The target is a segment of human spectrin beta chain, non-erythrocytic 5 (SPTBN5): TPTMEGSLEFKQHLLPGGRQPSSSSWDSCRGNLQGSSLSLFLDERMAAEKVASIALLDLTGARCERLRGRHGRKHTFSLRLTSGAEILFAAPSEEQAESWWRALGSTAA

The starting binder is a nanobody: EVQVVESGGGLVQPGGSLRLSCAASGFTFSNYDYAMGWYRQAPGNQHERVAIITSGGSTYYPDSVKGRFTISRDNAKNTGYLQMNSLKSEDTAVYYCATRVDYTFSGIWDYWGQGTQVTVSS

This is the structural model for those sequences.
């Protein structure tokens, strides 16, 4: 399984069970895809110290869809987990969004 | 049913201190790999992550609050805390507690509180 890593913005749109978060806006991270797991690190210290990521997402059974630039960002895709949680991601470019979408879709399948 | 409730907000003068609490029910901190975060949102701004504590006790703060804010938790009381010292007017915001209680990470955060207002006014 290919490793993929890079800068992303993210926004948790739905919590597990489809519930709405109390506070929701775009945040920055580094994403790291290893096997069926996507790790999100919120700053350089967290990534450098190799402490637990703020999120370690299990992609088994997940669905990844390209979006049409909704939610105030252009190069976006969504990740719907089997828990019902939905996270929106924005990449720095369309090329990178495509790369993430392909990598995540391959892993979830 | 898991519930998370913030308290401890209020009006305080610049330079003052407040301690926010995040009381959780419906699960036990000691049973799972548990993380807690504090976020704030002022009118017209995006929310800002101000503190993270992991199950192992590691803490993370942005530069805007580092040295002034301290996140902690008391697993016996199912309660987390944000100690805010040397408060400034720019700390005025609604503060939200977020928790992740599921070891098999099913999202970034699992539960959020309703928010508590902190106003720093001279």
């Amino acid at each position: 399984t290919p490793t993929m890593e890079g800068s992303l913005e993210f926004k948790q749109h739905l919590l597990p069970g489809g519930r709405q978060p109390s506070s929701s806006s775009w945040d920055s991270c580094r994403g790291n895809l290893q096997g069926s797991s996507l790790s999100l690190f919120l700053d350089e210290r967290m990534a450098a110290e190799k402490v637990a990521s703020i999120a370690l997402l299990d992609l088994t059974g997940a669905r990844c869809e390209r979006l049409r630039g909704r939610h105030g960002r252009k190069h976006t895709f969504s990740l719907r987990l089997t828990s019902g949680a939905e996270i929106l991601f924005a990449a720095p470019s369309e090329e990178q969004a495509e790369s993430w979408w392909r990598a995540l879709g391959s892993t979830a399948a | 049913e898991v519930q998370v409730v913030e308290s401890g907000g209020g009006l305080v003068q610049p330079g003052g201190s407040l301690r926010l609490s995040c009381a959780a029910s419906g699960f036990t901190f000691s049973n799972y790999d548990y993380a807690m975060g504090w976020y704030r949102q002022a009118p017209g701004n995006q929310h800002e992550r101000v503190a993270i504590i992991t199950s192992g006790g590691s803490t993370y703060y942005p530069d805007s609050v580092k040295g002034r804010f301290t996140i902690s938790r008391d697993n016996a009381k199912n309660t987390g805390y944000l100690q805010m010292n040397s408060l400034k007017s720019e700390d005025t915001a609604v503060y939200y507690c977020a928790t992740r209680v599921d070891y098999t990470f099913s999202g970034i955060w699992d539960y959020w509180g309703q928010g508590t207002q902190v106003t720093v006014s001279s």

The site combines a largely hydrophobic strand surface with neighbouring loops. From the binder's CDR3 loop, Ile108 nestles among target Phe10, Gln12, Leu40, Ala55 and Ile87, while Arg100 hydrogen-bonds to the backbone of target Ile54. The binder's framework joins in: Trp112 lies against target Leu15 and Pro21 through Ser23, and Arg49 forms a salt bridge with target Asp27.

All structures and binding outcomes here are computed predictions, not laboratory measurements. Residues are numbered sequentially along each chain, without an antibody numbering scheme.

## Variant 1: Y60N and R100Y

The Y60N and R100Y substitutions sharply reduce predicted affinity. In the parent sequence (the best design so far), binder Tyr60 touches target Met46 and Val51, and binder Arg100 reaches the backbone of target Ile54. The variant yields no reliable bound structure, so its contacts are unknown. Either change could be responsible, and neither is kept.

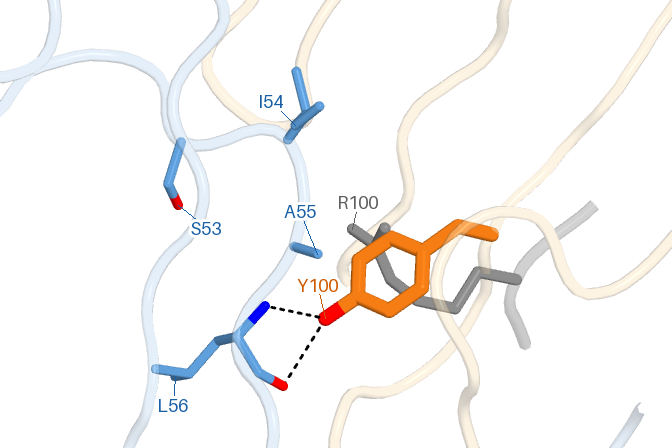
R100Y near target Ser53, Ile54, Ala55 and Leu56, with the old side chain in gray, the new one in orange and target residues in blue. In every panel, a dashed line is a polar contact in that particular model; the text counts only contacts that most of the models share.

## Variant 2: Y60N and T99A

With Y60N and T99A, the modelled binder probably holds the target less tightly. Binder Asn60 trades tyrosine's contacts with target Met46 and Val51 for contact with Leu42 and a hydrogen bond to Asp43. Binder position 99 has no stable target contact either way, so any effect there is presumably indirect. The parent sequence stands.

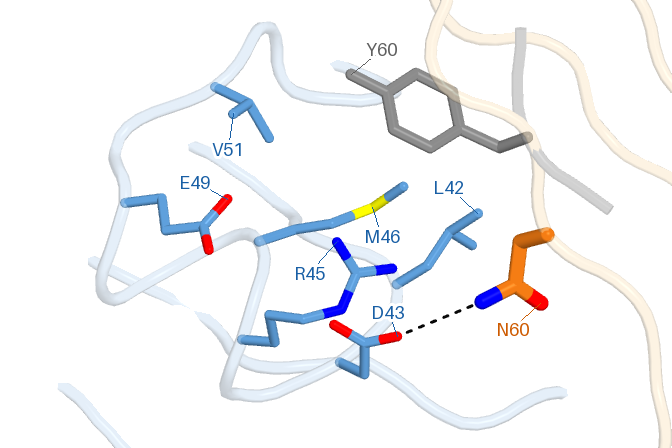
Y60N among target Leu42, Asp43, Met46 and Val51.

## Variant 3: Y60W and I108W

It would seem that Y60W and I108W leave predicted affinity far lower, with no dependable placement of the binder. Its original Ile108 fits among target Phe10, Leu40, Ala55 and Ile87, where tryptophan may simply be too large. The other tryptophan could also disturb the contact with target Met46 and Val51, so the cause stays open. Both are dropped.

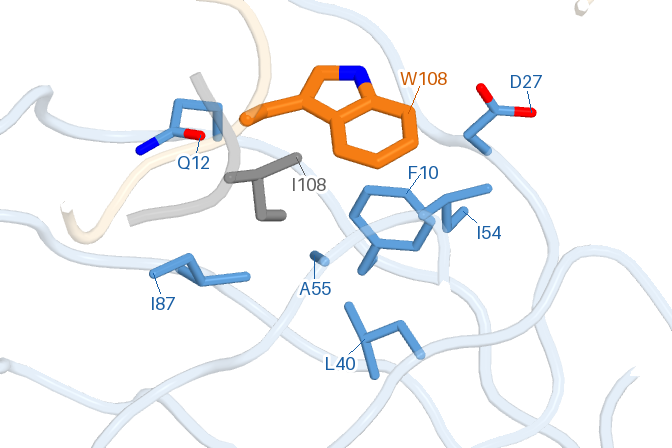
I108W beside target Phe10, Gln12, Leu40, Ala55 and Ile87.

## Variant 4: Y60N and S106H

Applied to the parent sequence, Y60N and S106H favor binding in the prediction. Binder His106 keeps serine's backbone hydrogen bond to target Ser83 and also rests against that residue, plausibly because its ring offers more surface. Binder Asn60 again leaves target Met46 and Val51 for Leu42. Y60N also appeared in a probable loss, so its companion seems to matter, though neither change is tested alone. Both carry forward.

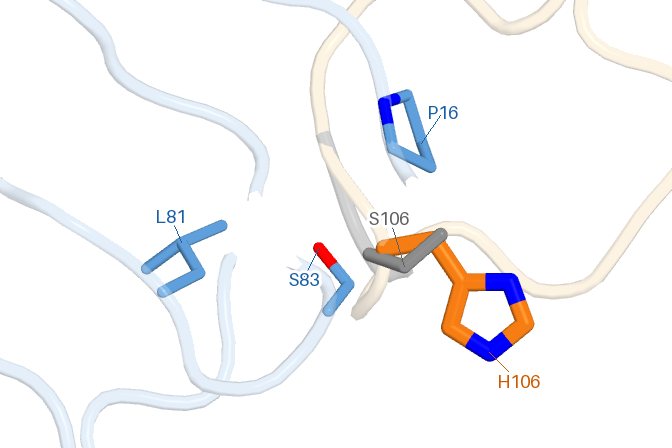
S106H near target Pro16, Leu81 and Ser83.

## Variant 5: Y34M and S58Y

Computed affinity following Y34M and S58Y turns out slightly higher. In the binder's CDR2, Ser58 only grazes target Ala52, whereas Tyr58 spreads across Met46, Val51 and Ala52. An aromatic ring suits this nonpolar patch and may restore the cover that binder Tyr60 once gave. Position 34, in CDR1, makes no lasting target contact before or after. Both substitutions are kept.

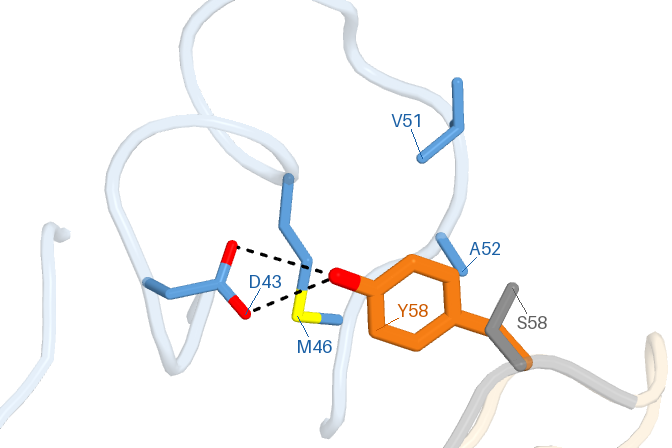
S58Y with target Asp43, Met46, Val51 and Ala52.

## Variant 6: M34Y, Y58S and H106P

The variant carrying M34Y, Y58S and H106P gives a large loss of predicted affinity and no trustworthy complex. The first two changes merely undo a slight gain, which points to the proline. Proline restricts the backbone and lacks an amide hydrogen, so it may disrupt the backbone hydrogen bond between binder position 106 and target Ser83. The parent sequence is unchanged.

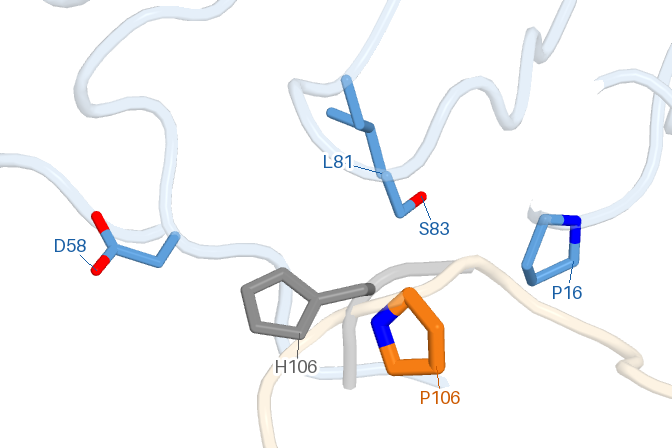
H106P near target Pro16, Asp58, Leu81 and Ser83.

## Variant 7: R100I

The R100I substitution greatly reduces predicted affinity, and no convincing binding arrangement emerges. Here a single change is responsible. Binder Arg100 hydrogen-bonds to the backbone of target Ile54, and isoleucine's short, nonpolar side chain cannot do the same. Losing arginine's reach and hydrogen-bonding geometry could also explain the variant containing R100Y. Arg100 stays.

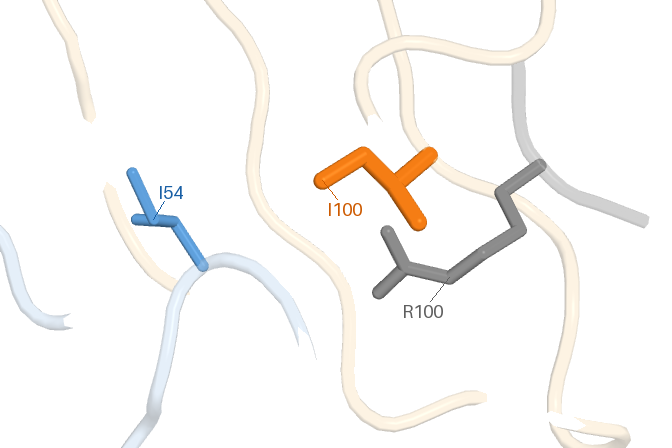
R100I next to target Ile54.

## Variant 8: F29L, Y32S and T54V

With F29L, Y32S and T54V, the binder is predicted to grip the target more tightly. Binder position 54 touches target Ala52 before and after, and swapping threonine's hydroxyl for a methyl may suit that nonpolar neighbour. Positions 29 and 32 in CDR1 have no persistent target contact, though they could influence loop shape. The contacts do not settle which change helps, and all three carry forward.

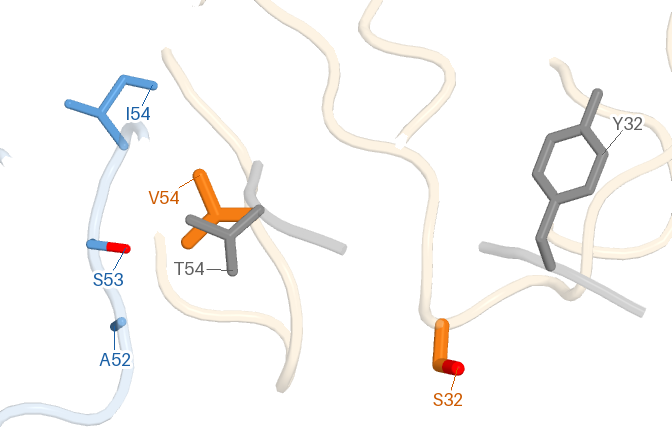
T54V and Y32S, shown with target Ala52, Ser53 and Ile54.

## Variant 9: H106R and G107A

H106R and G107A seem to leave modelled affinity slightly higher. Binder Arg106 does what histidine does in the parent sequence, touching target Pro16 and Ser83 and keeping the backbone hydrogen bond to Ser83. Binder Gly107 only brushes its target neighbours, while Ala107 settles against Pro16. That added contact may outweigh one lost between binder Trp109 and target Ile54. Both changes join the parent sequence.

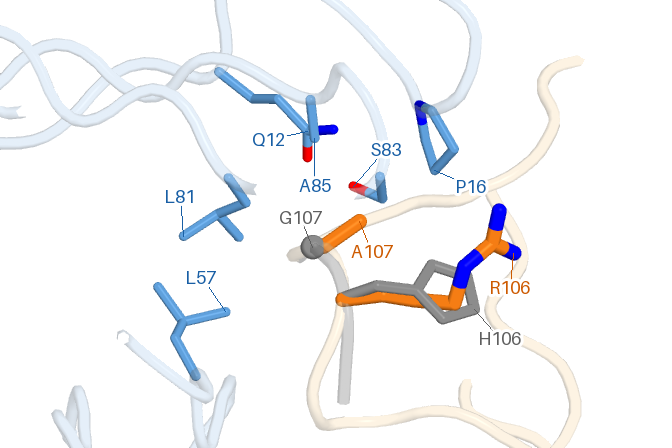
H106R and G107A among target Gln12, Pro16, Leu81, Ser83 and Ala85.

## Variant 10: T28S, I52T and F105Y

Applied to the parent sequence, T28S, I52T and F105Y are predicted to be roughly neutral. Binder Thr52 still meets target Ile54, and binder position 28 remains unengaged. Binder Tyr105 retains contact with target Leu56 but loses the backbone hydrogen bonds to Leu56 and Asp58.

Elsewhere, binder Tyr39 gains contact with target Ser23 through Ser25, while binder His47 loses its backbone hydrogen bond to target Ser25 and binder Ile108 leaves target Ile54. These shifts may cancel out. The variant is set aside.

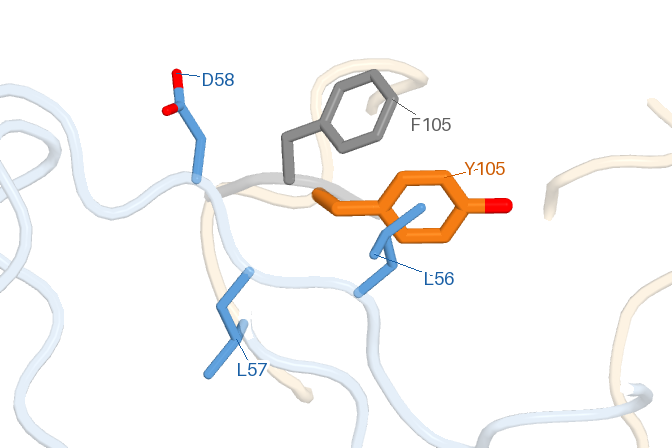
F105Y alongside target Leu56, Leu57 and Asp58.

## Variant 11: V101G

Predicted affinity following V101G turns out essentially unchanged. Although it sits beside Arg100 in CDR3, binder position 101 makes no consistent target contact as valine or glycine, which probably explains the tolerance. The parent sequence keeps Val101.

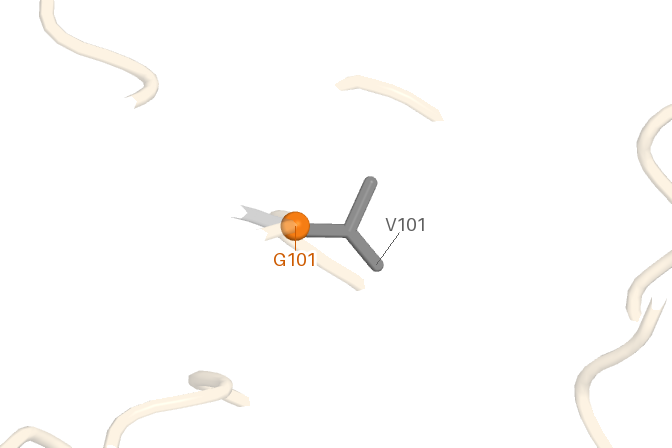
V101G, with no target residue close enough to be drawn.

## Variant 12: V54H and A107V

Combining V54H and A107V brings a large predicted affinity loss, and the binder can no longer be placed with confidence. In the parent sequence, binder Val54 touches target Ala52 and binder Ala107 touches target Pro16. Histidine may be too bulky or polar for the first spot, or branched valine may crowd the second. The effects cannot be separated, and neither change is kept.

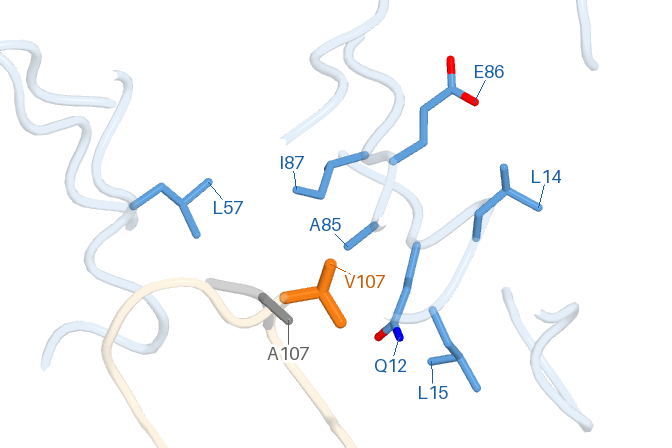
A107V amid target Gln12, Leu15, Leu57, Ala85 and Ile87.

## Variant 13: M36V and F105Y

The M36V and F105Y substitutions are about neutral for computed affinity. Binder Tyr105 touches target Leu57 as well as Leu56, keeping the backbone hydrogen bond to Asp58 but not the one to Leu56. Binder Trp109 regains target Ile54, and binder position 36 has no regular target contact either way. As in variant 10, tyrosine's extra hydroxyl seems to offer little. The parent sequence stands.

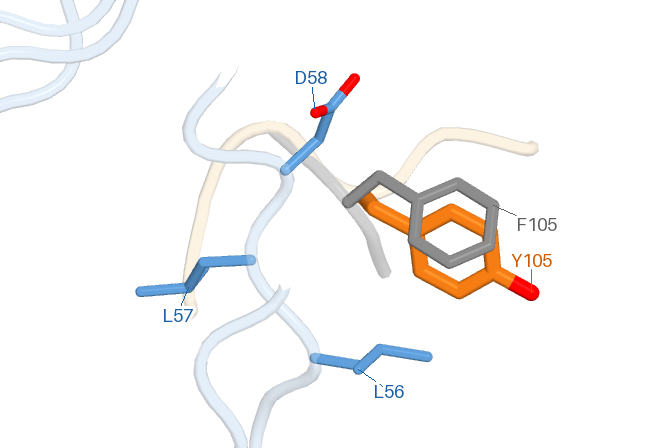
F105Y with target Leu56, Leu57 and Asp58.

## Variant 14: N31T and I52T

With N31T and I52T, the binder is expected to bind slightly more tightly. Binder position 31 stays out of stable contact, and the smaller Thr52 still touches target Ile54. Binder Tyr39, Arg49 and Val54 gain packing against target Ser25, Asp27 and Ile54, respectively. Meanwhile, binder His47 loses its backbone hydrogen bond to target Ser25, and binder Ile108 parts from target Ile54.

Similar shifts accompany I52T in variant 10, suggesting that threonine lets the interface resettle. That variant is neutral, however, so I52T cannot take sole credit. Both changes are kept.

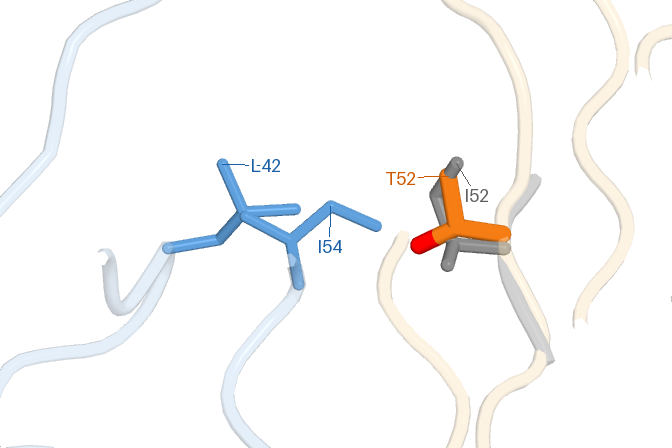
I52T near target Leu42 and Ile54.

## What this target wants

Variant 14 is the best design overall, with a confidently modelled interface and predicted binding far better than at the start. It carries F29L, N31T, Y32S, Y34M, I52T, T54V, S58Y, Y60N, H106R and G107A.

Its sequence is: EVQVVESGGGLVQPGGSLRLSCAASGFTLSTSDMAMGWYRQAPGNQHERVATIVSGGYTNYPDSVKGRFTISRDNAKNTGYLQMNSLKSEDTAVYYCATRVDYTFRAIWDYWGQGTQVTVSS

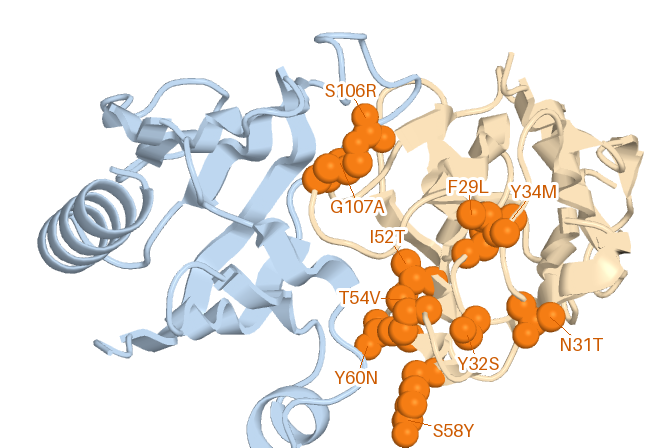
The final complex, with the target in pale blue, the binder in pale orange and side chains that differ from the start as orange spheres.

The predictions favor a CDR3 with arginine at 100 to reach the backbone of target Ile54, and a medium-sized hydrophobic residue, isoleucine, at 108 against target Phe10, Ala55 and Ile87. Between them, binder position 105 accepts phenylalanine or tyrosine beside target Leu56. Histidine or arginine at binder position 106 covers target Pro16 and Ser83, with a small alanine following at 107.

In CDR2, the favored combination is compact Thr52 and Val54 against target Ile54, aromatic Tyr58 over target Met46 and Ala52, and Asn60 beside target Leu42. The binder's framework also carries much of the modelled interface, although its contact residues are never varied. Tyr39, His47, Tyr96 and Trp112 line the target's serine-rich loop, and Arg49 pairs with target Asp27.

The predictions argue most clearly against giving up binder Arg100 or placing proline at 106. They also disfavor tryptophans at 60 and 108 together, and histidine at 54 combined with valine at 107, though which member of each pair does the damage is unresolved.